Designing a minibinder against a Clp ATPase C-terminal domain

The surface covered by this binder was a largely hydrophobic patch formed by helices and an adjoining strand, with charged side chains around its rim. It belongs to a Clp ATPase C-terminal domain-containing protein from Bacteroidota.

Target sequence: MGFTLKITDAAKEFIADKGYDVQFGARPLHRAIQKYLEDALAEEILSLNVKQGDILIAGLDEENQKIKFEFGKKEEEAKV

Starting 72-residue minibinder: GYINVDIFYDKDTNEWVVELFEGDERETYRYPAKRPPKRPIRERFTYPAKSPIARQLALITAEIYIVVYERQ

Backbone model:
């Protein structure tokens, strides 16, 4: 699988909220990344039909309080 | 202080490694061909390189850690 994974600011903040604990600080962060990013990607990757060279963007689904993945586009603006 | 990040590939374990450390100065650091010098590490994360996105996960992990650190 030769795709690129990117993340929005909102998704980063969501995972940061899940990975911070008043008692343990940032120690739970790896588990939160695994649960909310890695596992979520593994679940969706089969239905997304990702190809080599694709860009996936991990964003926040606020209604469902989870990470969702969308295909991104190269940075294309009026200059293209 | 600054939170600084070393991201490198460990050929002995076949993993992408993220090491976060606090310092008095901002450091500009390239991904070295060999492991960086030992220093007090605040956090360390690893991702098996068999995953095609291991390096990208390491980078994303550092970004999220900085968000958490700044909230403290």
């Amino acid at each position: 699988m030769g795709f690129t994974l990117k993340i929005t600011d909102a998704a980063k903040e969501f995972i940061a909220d899940k990975g911070y604990d008043v008692q343990f600080g940032a120690r739970p962060l790896h588990r939160a990344i695994q649960k909310y990013l890695e596992d979520a990607l593994a679940e969706e990757i089969l239905s997304l039909n990702v190809k080599q060279g694709d860009i996936l963007i991990a964003g926040l689904d606020e209604e469902n309080q989870k990470i969702k993945f969308e295909f991104g586009k190269k940075e294309e603006e009026a200059k293209v | 202080g600054y939170i600084n990040v070393d991201i490198f590939y460990d050929k002995d374990t076949n993993e992408w490694v993220v090491e976060l450390f606090e310092g008095d100065e901002r450091e500009t650091y390239r991904y070295p061909a060999k492991r960086p010098p030992k220093r007090p590490i605040r956090e360390r994360f690893t991702y098996p390189a068999k995953s095609p996105i291991a390096r990208q996960l390491a980078l994303i992990t550092a970004e999220i850690y900085i968000v958490v650190y700044e909230r403290q």

All structures were modelled, and every effect on binding came from scoring a predicted interface rather than from measurement.

At the start, binder helix 1 laid L57, I60, T61, I64, Y65 and V68 across the patch, while its E63 and R71 formed salt bridges with target K12 and D17. Binder strand 4 added F45 and Y47 beside target H30. Each candidate was compared with the parent sequence, meaning the best design up to that point.

1. The first candidate combined L57R and I64V in helix 1. L57 had rested on target L37 and E38, and I64 among target K12, I15, A16, L29 and I33. Predicted binding was essentially unchanged, and neither mutation was kept. R57 formed a salt bridge with target E38, while the shorter valine lost target I33, so a gain and a loss may have cancelled.

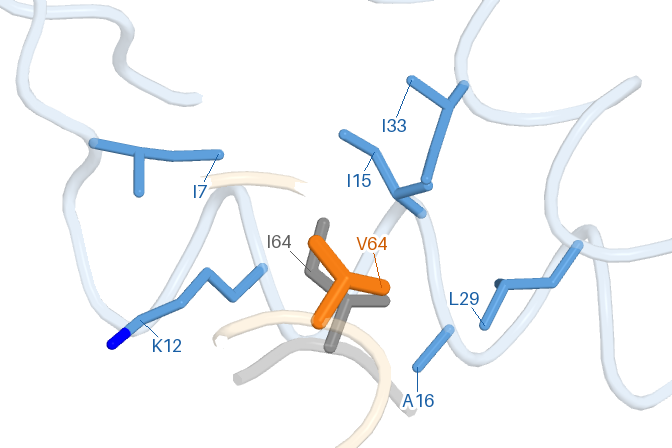
I64V among target I15, A16, L29 and I33, with the old side chain gray, the new one orange and target residues blue. Each close-up shows one of several predicted models, with close polar atoms joined by dashes; a bond that most other predictions lack is treated as absent in the text.

2. Y47R replaced a strand 4 ring lying against target H30, and Q56D shortened a helix 1 residue that hydrogen-bonded to the backbone of target F3 and L5. The pair was superior by the score and became the parent sequence. R47 formed a salt bridge with target E38, D56 kept the bond to L5, and binder Y65 gained a hydrogen bond to H30. The new charge pair plausibly helped, although neither mutation was tested alone.

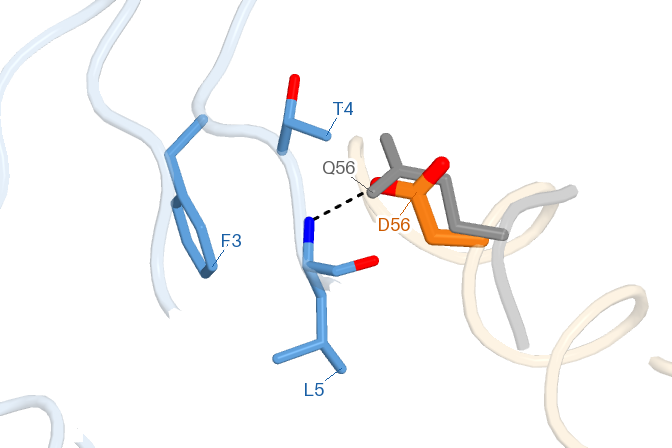
Q56D beside target F3, T4 and L5.

3. D56L and E63D altered two polar contacts of helix 1, the bond to the target L5 backbone and the salt bridge with target K12. Predicted binding was reduced. L56 lay against target T4 and L5, but a leucine side chain cannot hydrogen-bond, and the shorter D63 touched K12 without forming the bridge. Either change could have been responsible.

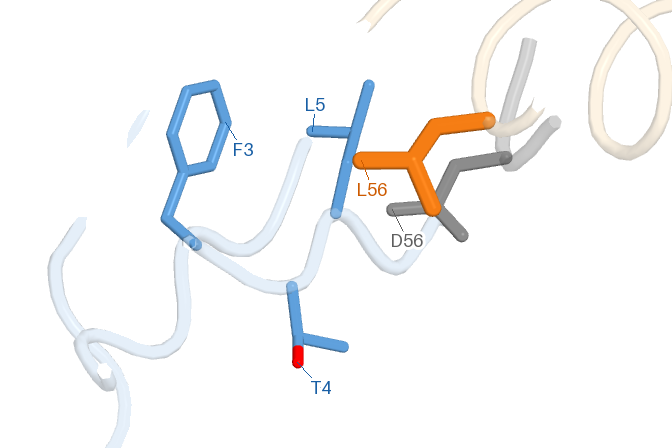
D56L with target F3, T4 and L5.

4. Next came R47Y and R71I. R47 had paired with target E38, and R71, at the end of helix 1, with target E13 and D17. The combination was computed to be unfavorable. Y47 hydrogen-bonded to target H30, which binder Y65 no longer touched, and I71 found no lasting contact. Removing both positive charges from the acidic rim was the likely cost.

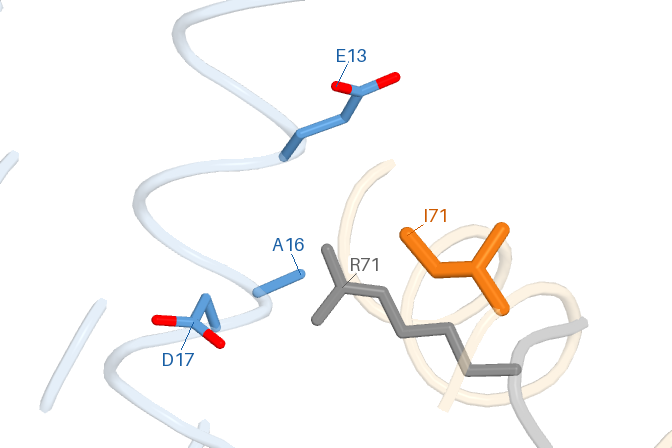
R71I near target E13, A16 and D17.

5. D56V and E63N changed the residues that bonded to the target L5 backbone and paired with target K12. This candidate was inferior by the score. V56 touched L5 without a hydrogen bond, and N63 only grazed K12. Lost polar contacts may explain this, as may the modest helix propensity of both replacements.

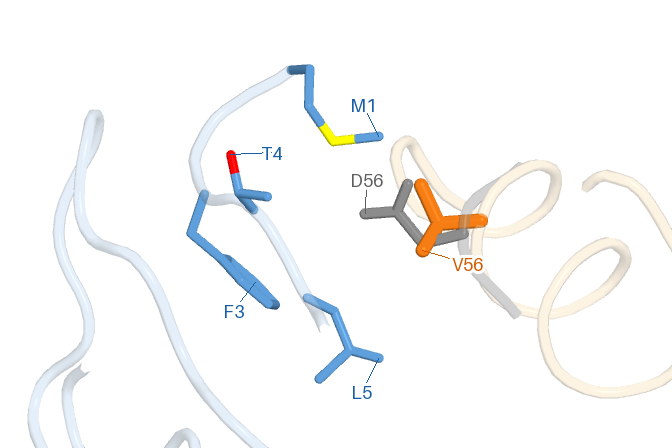
D56V alongside target M1, F3, T4 and L5.

6. In helix 1, L57M replaced a leucine touching target L5 and E38, and T61V a threonine touching target I33. The mutations were predicted to be tolerated, with no real gain, so the parent sequence stayed. M57 also reached target L37 and V61 kept I33, but binder F45 and Y65 both left target H30. Contact seemed to have been redistributed more than added.

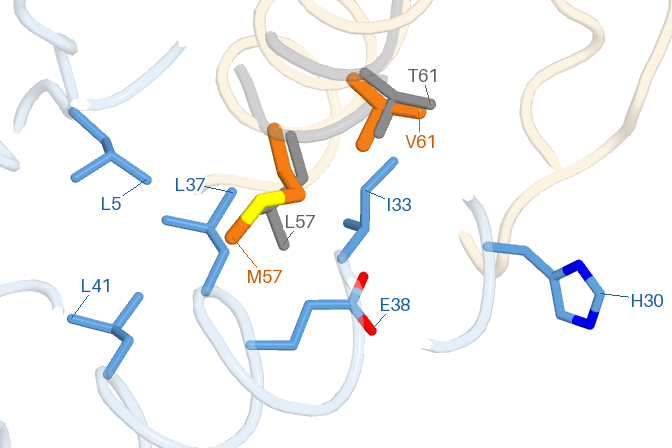
L57M and T61V facing target L5, I33, L37 and E38.

7. F45Y added a hydroxyl to the strand 4 ring beside target H30, while I60Q replaced a helix residue lying along target L5, K6 and I7. Together they were predicted to weaken binding greatly. Y45 had no stable contact, Q60 hydrogen-bonded to the I7 backbone, and binder I64 lost target I33. Burying a polar amide in a hydrophobic site may have cost more than the bond returned.

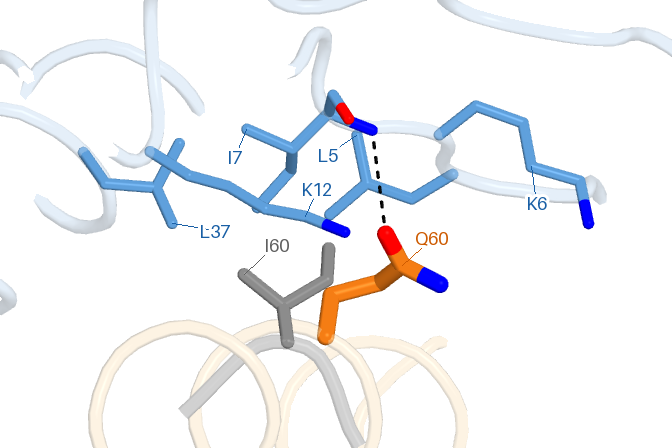
I60Q against target L5, K6 and I7.

8. R47Y and D56L were then combined, at the positions paired with target E38 and bonded to the target L5 backbone. Predicted binding was sharply reduced. Y47 leaned on target H30, which binder Y65 lost, and L56 on target F3 and L5. Nonpolar contact apparently could not replace the salt bridge and hydrogen bonds.

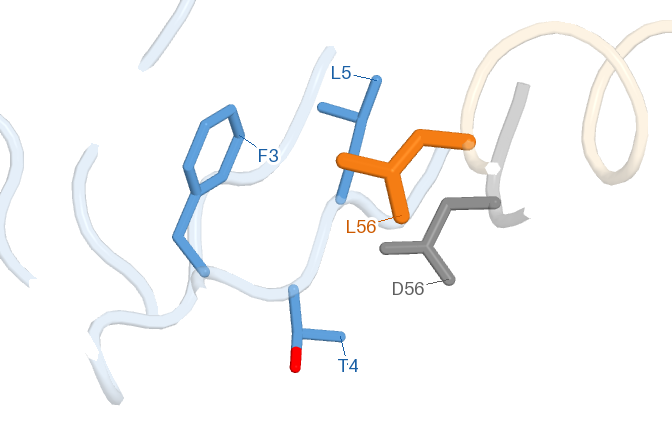
D56L next to target F3, T4 and L5.

9. L57V trimmed the side chain touching target L5 and E38, and Y69W enlarged a helix 1 residue with no regular target partner. The candidate was about level by the score and was not adopted. V57 kept only E38, binder I60 picked up target L37, and W69 stayed off the interface. Neighboring packing may have compensated for the smaller residue.

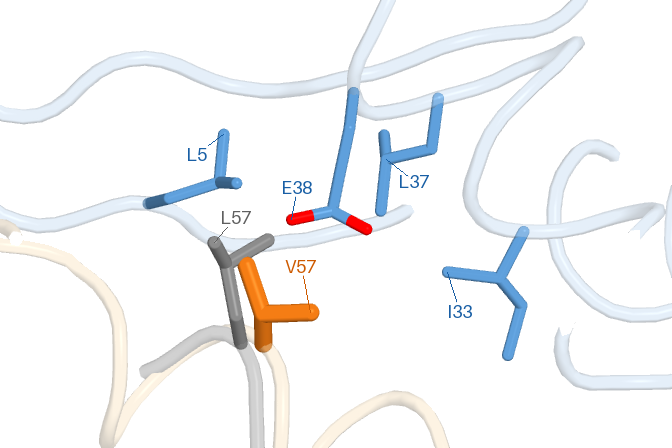
L57V with target L5, I33, L37 and E38.

10. R47H replaced the partner of target E38, and Y65F removed the hydroxyl that bonded to target H30. Predicted binding was about the same, leaving the parent sequence in place. H47 scarcely reached E38, while F65 still sat on target A26, L29 and H30. Neither polar interaction appeared indispensable here.

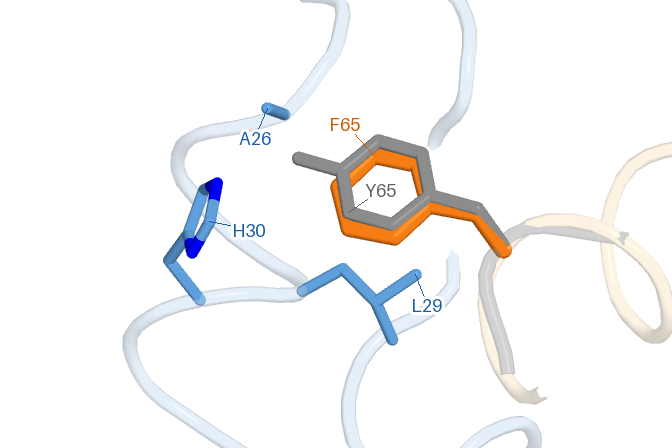
Y65F beside target A26, L29 and H30.

11. Y65F was tried again, now with L57Y. Y65 had bonded to target H30, and L57 had touched target L5 and E38. This pairing was predicted to be advantageous, and both mutations were carried forward. Y57 spanned target L5, L37 and E38, and F65 retained its ring contacts. Broader coverage by the aromatic residue at 57 is a reasonable explanation, though it was not isolated.

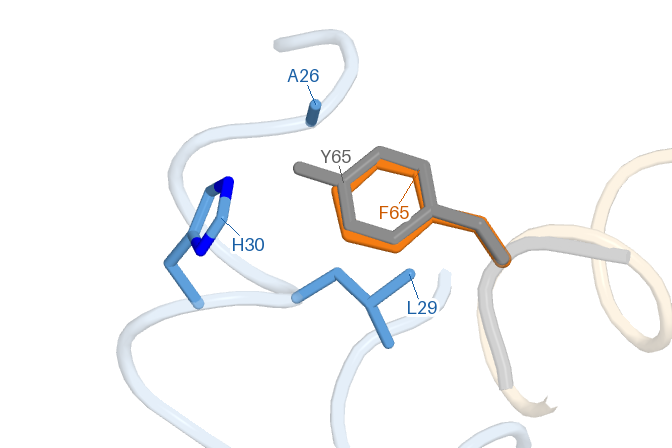
Y65F and the surrounding target residues A26, L29 and H30.

12. F45P removed the ring against target H30, and E63K reversed the charge facing target K12. The result was computed to be unfavorable. Both new residues made only marginal contact with those partners. Proline may have disturbed strand 4, and two neighboring lysines would be expected to repel.

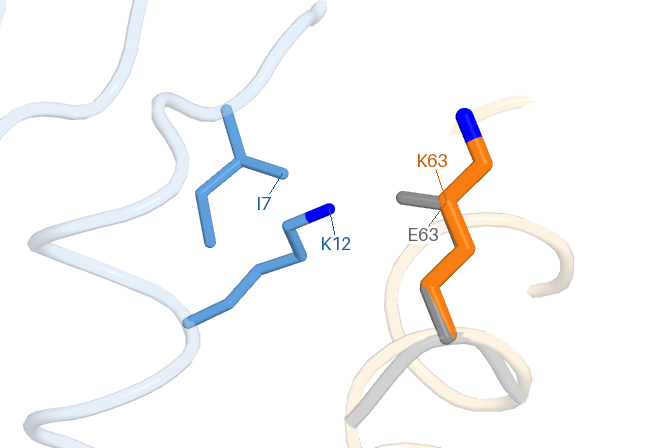
E63K near target I7 and K12.

13. F21R changed a strand 2 residue without consistent target contact, and F45Y revisited the ring on target H30. Both were predicted to be tolerated, but neither was retained. R21 remained out of contact, and Y45 held on to H30. This suggested that I60Q had been the larger problem in candidate 7, although the parent sequence differed.

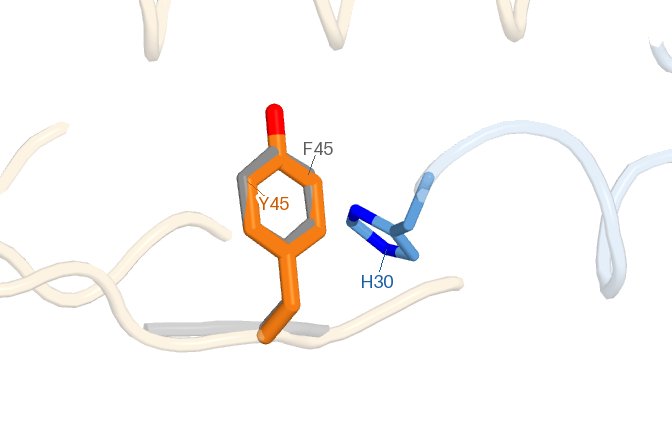
F45Y beside target H30.

14. I60S and I64A shrank two central helix residues, the first lying along target L5, K6 and I7, the second among target K12, I15, A16, L29 and I33. They were predicted to be damaging. S60 touched only I7 and A64 only L29, probably leaving the hydrophobic patch underfilled.

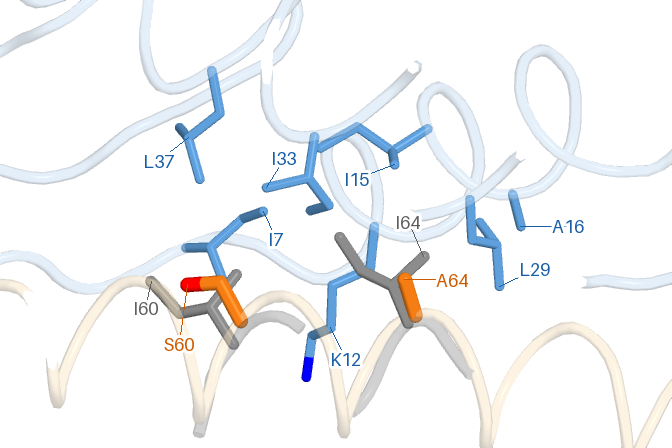
I60S and I64A among target I7, I15, L29 and I33.

15. I53M and I60M placed methionines in the loop touching target F3 and L5 and at the helix position along target L5, K6 and I7. The candidate was inferior by the score. M53 added target M1 and M60 added target L37, so the contacts did not explain the decline. Flexible methionine may simply have fitted less well than branched isoleucine.

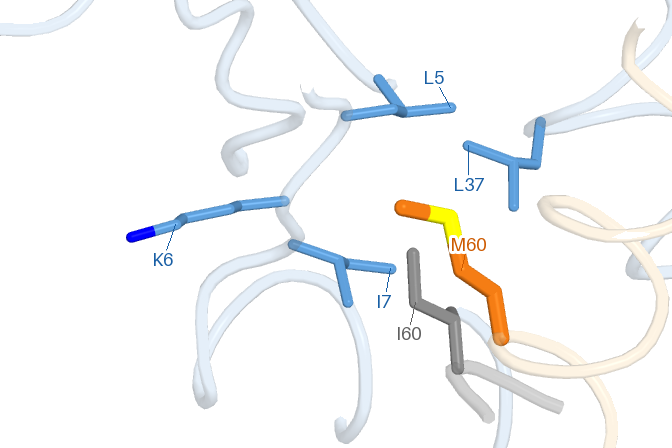
I60M with target L5, K6, I7 and L37.

16. D24N neutralized a loop residue with no persistent target contact, and E63V replaced the salt-bridge partner of target K12. Predicted binding was improved, making this the parent sequence. N24 stayed off the interface, while V63 lay against K12 and the target's C-terminal V80, which binder Y31 and L59 now also touched. This small hydrophobic cluster may have outweighed the lost bridge, though D24N could have contributed.

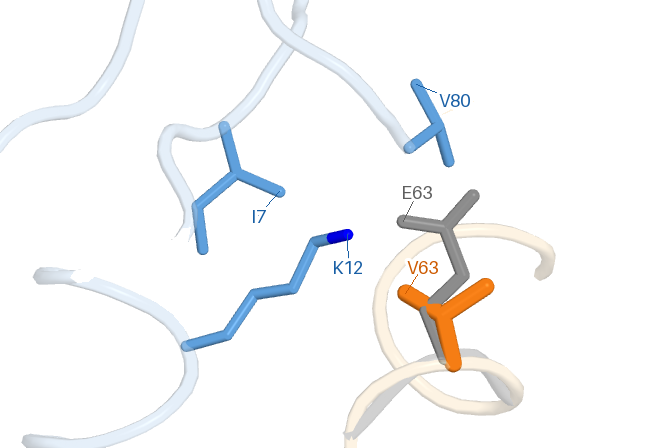
E63V with target I7, K12 and V80.

17. D56E lengthened the side chain bonded to the target L5 backbone, and V67F enlarged a helix residue touching target K12 and A16. The pair was predicted to be severely damaging and was discarded. E56 bonded to the backbone of target F3 instead, F67 added target E13, and binder Y57 lost target L5 and L37. One or both larger residues seemed to have shifted the binder's seating.

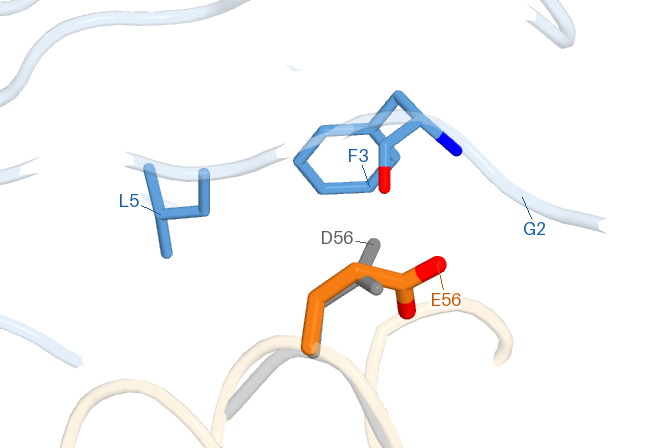
D56E near target G2, F3 and L5, with the old binder laid onto the new pose.

The best design was candidate 16, far superior to the start by the score and with a confidently predicted interface. It carried D24N, Y47R, Q56D, L57Y, E63V and Y65F.

Final sequence: GYINVDIFYDKDTNEWVVELFEGNERETYRYPAKRPPKRPIRERFTRPAKSPIARDYALITAVIFIVVYERQ

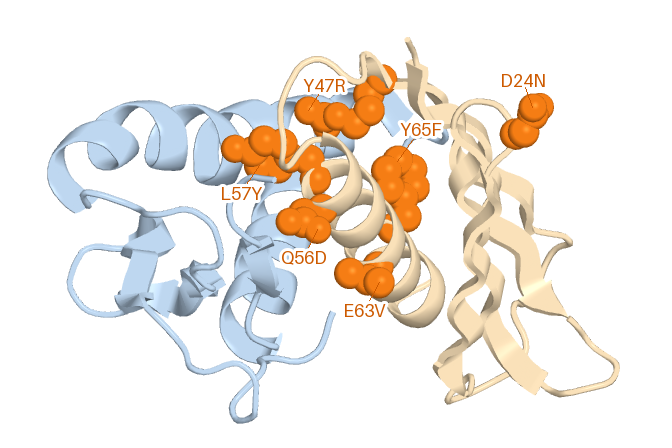
The final complex, with the target pale blue, the binder pale orange and side chains that differ from the start as orange spheres.

For this target, the predictions favored a helix with a well-fitted hydrophobic face. Binder I60 lay along target L5 to I7, I64 sat among target I15, A16, L29 and I33, and an aromatic ring at 65 covered target A26, L29 and H30. Binder position 57 accepted several side chains, with tyrosine in the best design. Valine suited position 63, although its contact with a possibly mobile target terminus deserves caution.

At the rim, the predictions favored a short hydrogen-bonding residue at binder position 56 for the target L5 backbone, a ring at 45 for target H30, and arginines at 71 and, less strictly, 47 for the acidic target residues E13, D17 and E38. Since mutations came in pairs, individual blame is uncertain. The choices to avoid appeared to be polar, small or flexible residues at 60, alanine at 64, hydrophobic residues or glutamate at 56, lysine at 63, proline at 45, a bulky ring at 67 and loss of the charge at 71.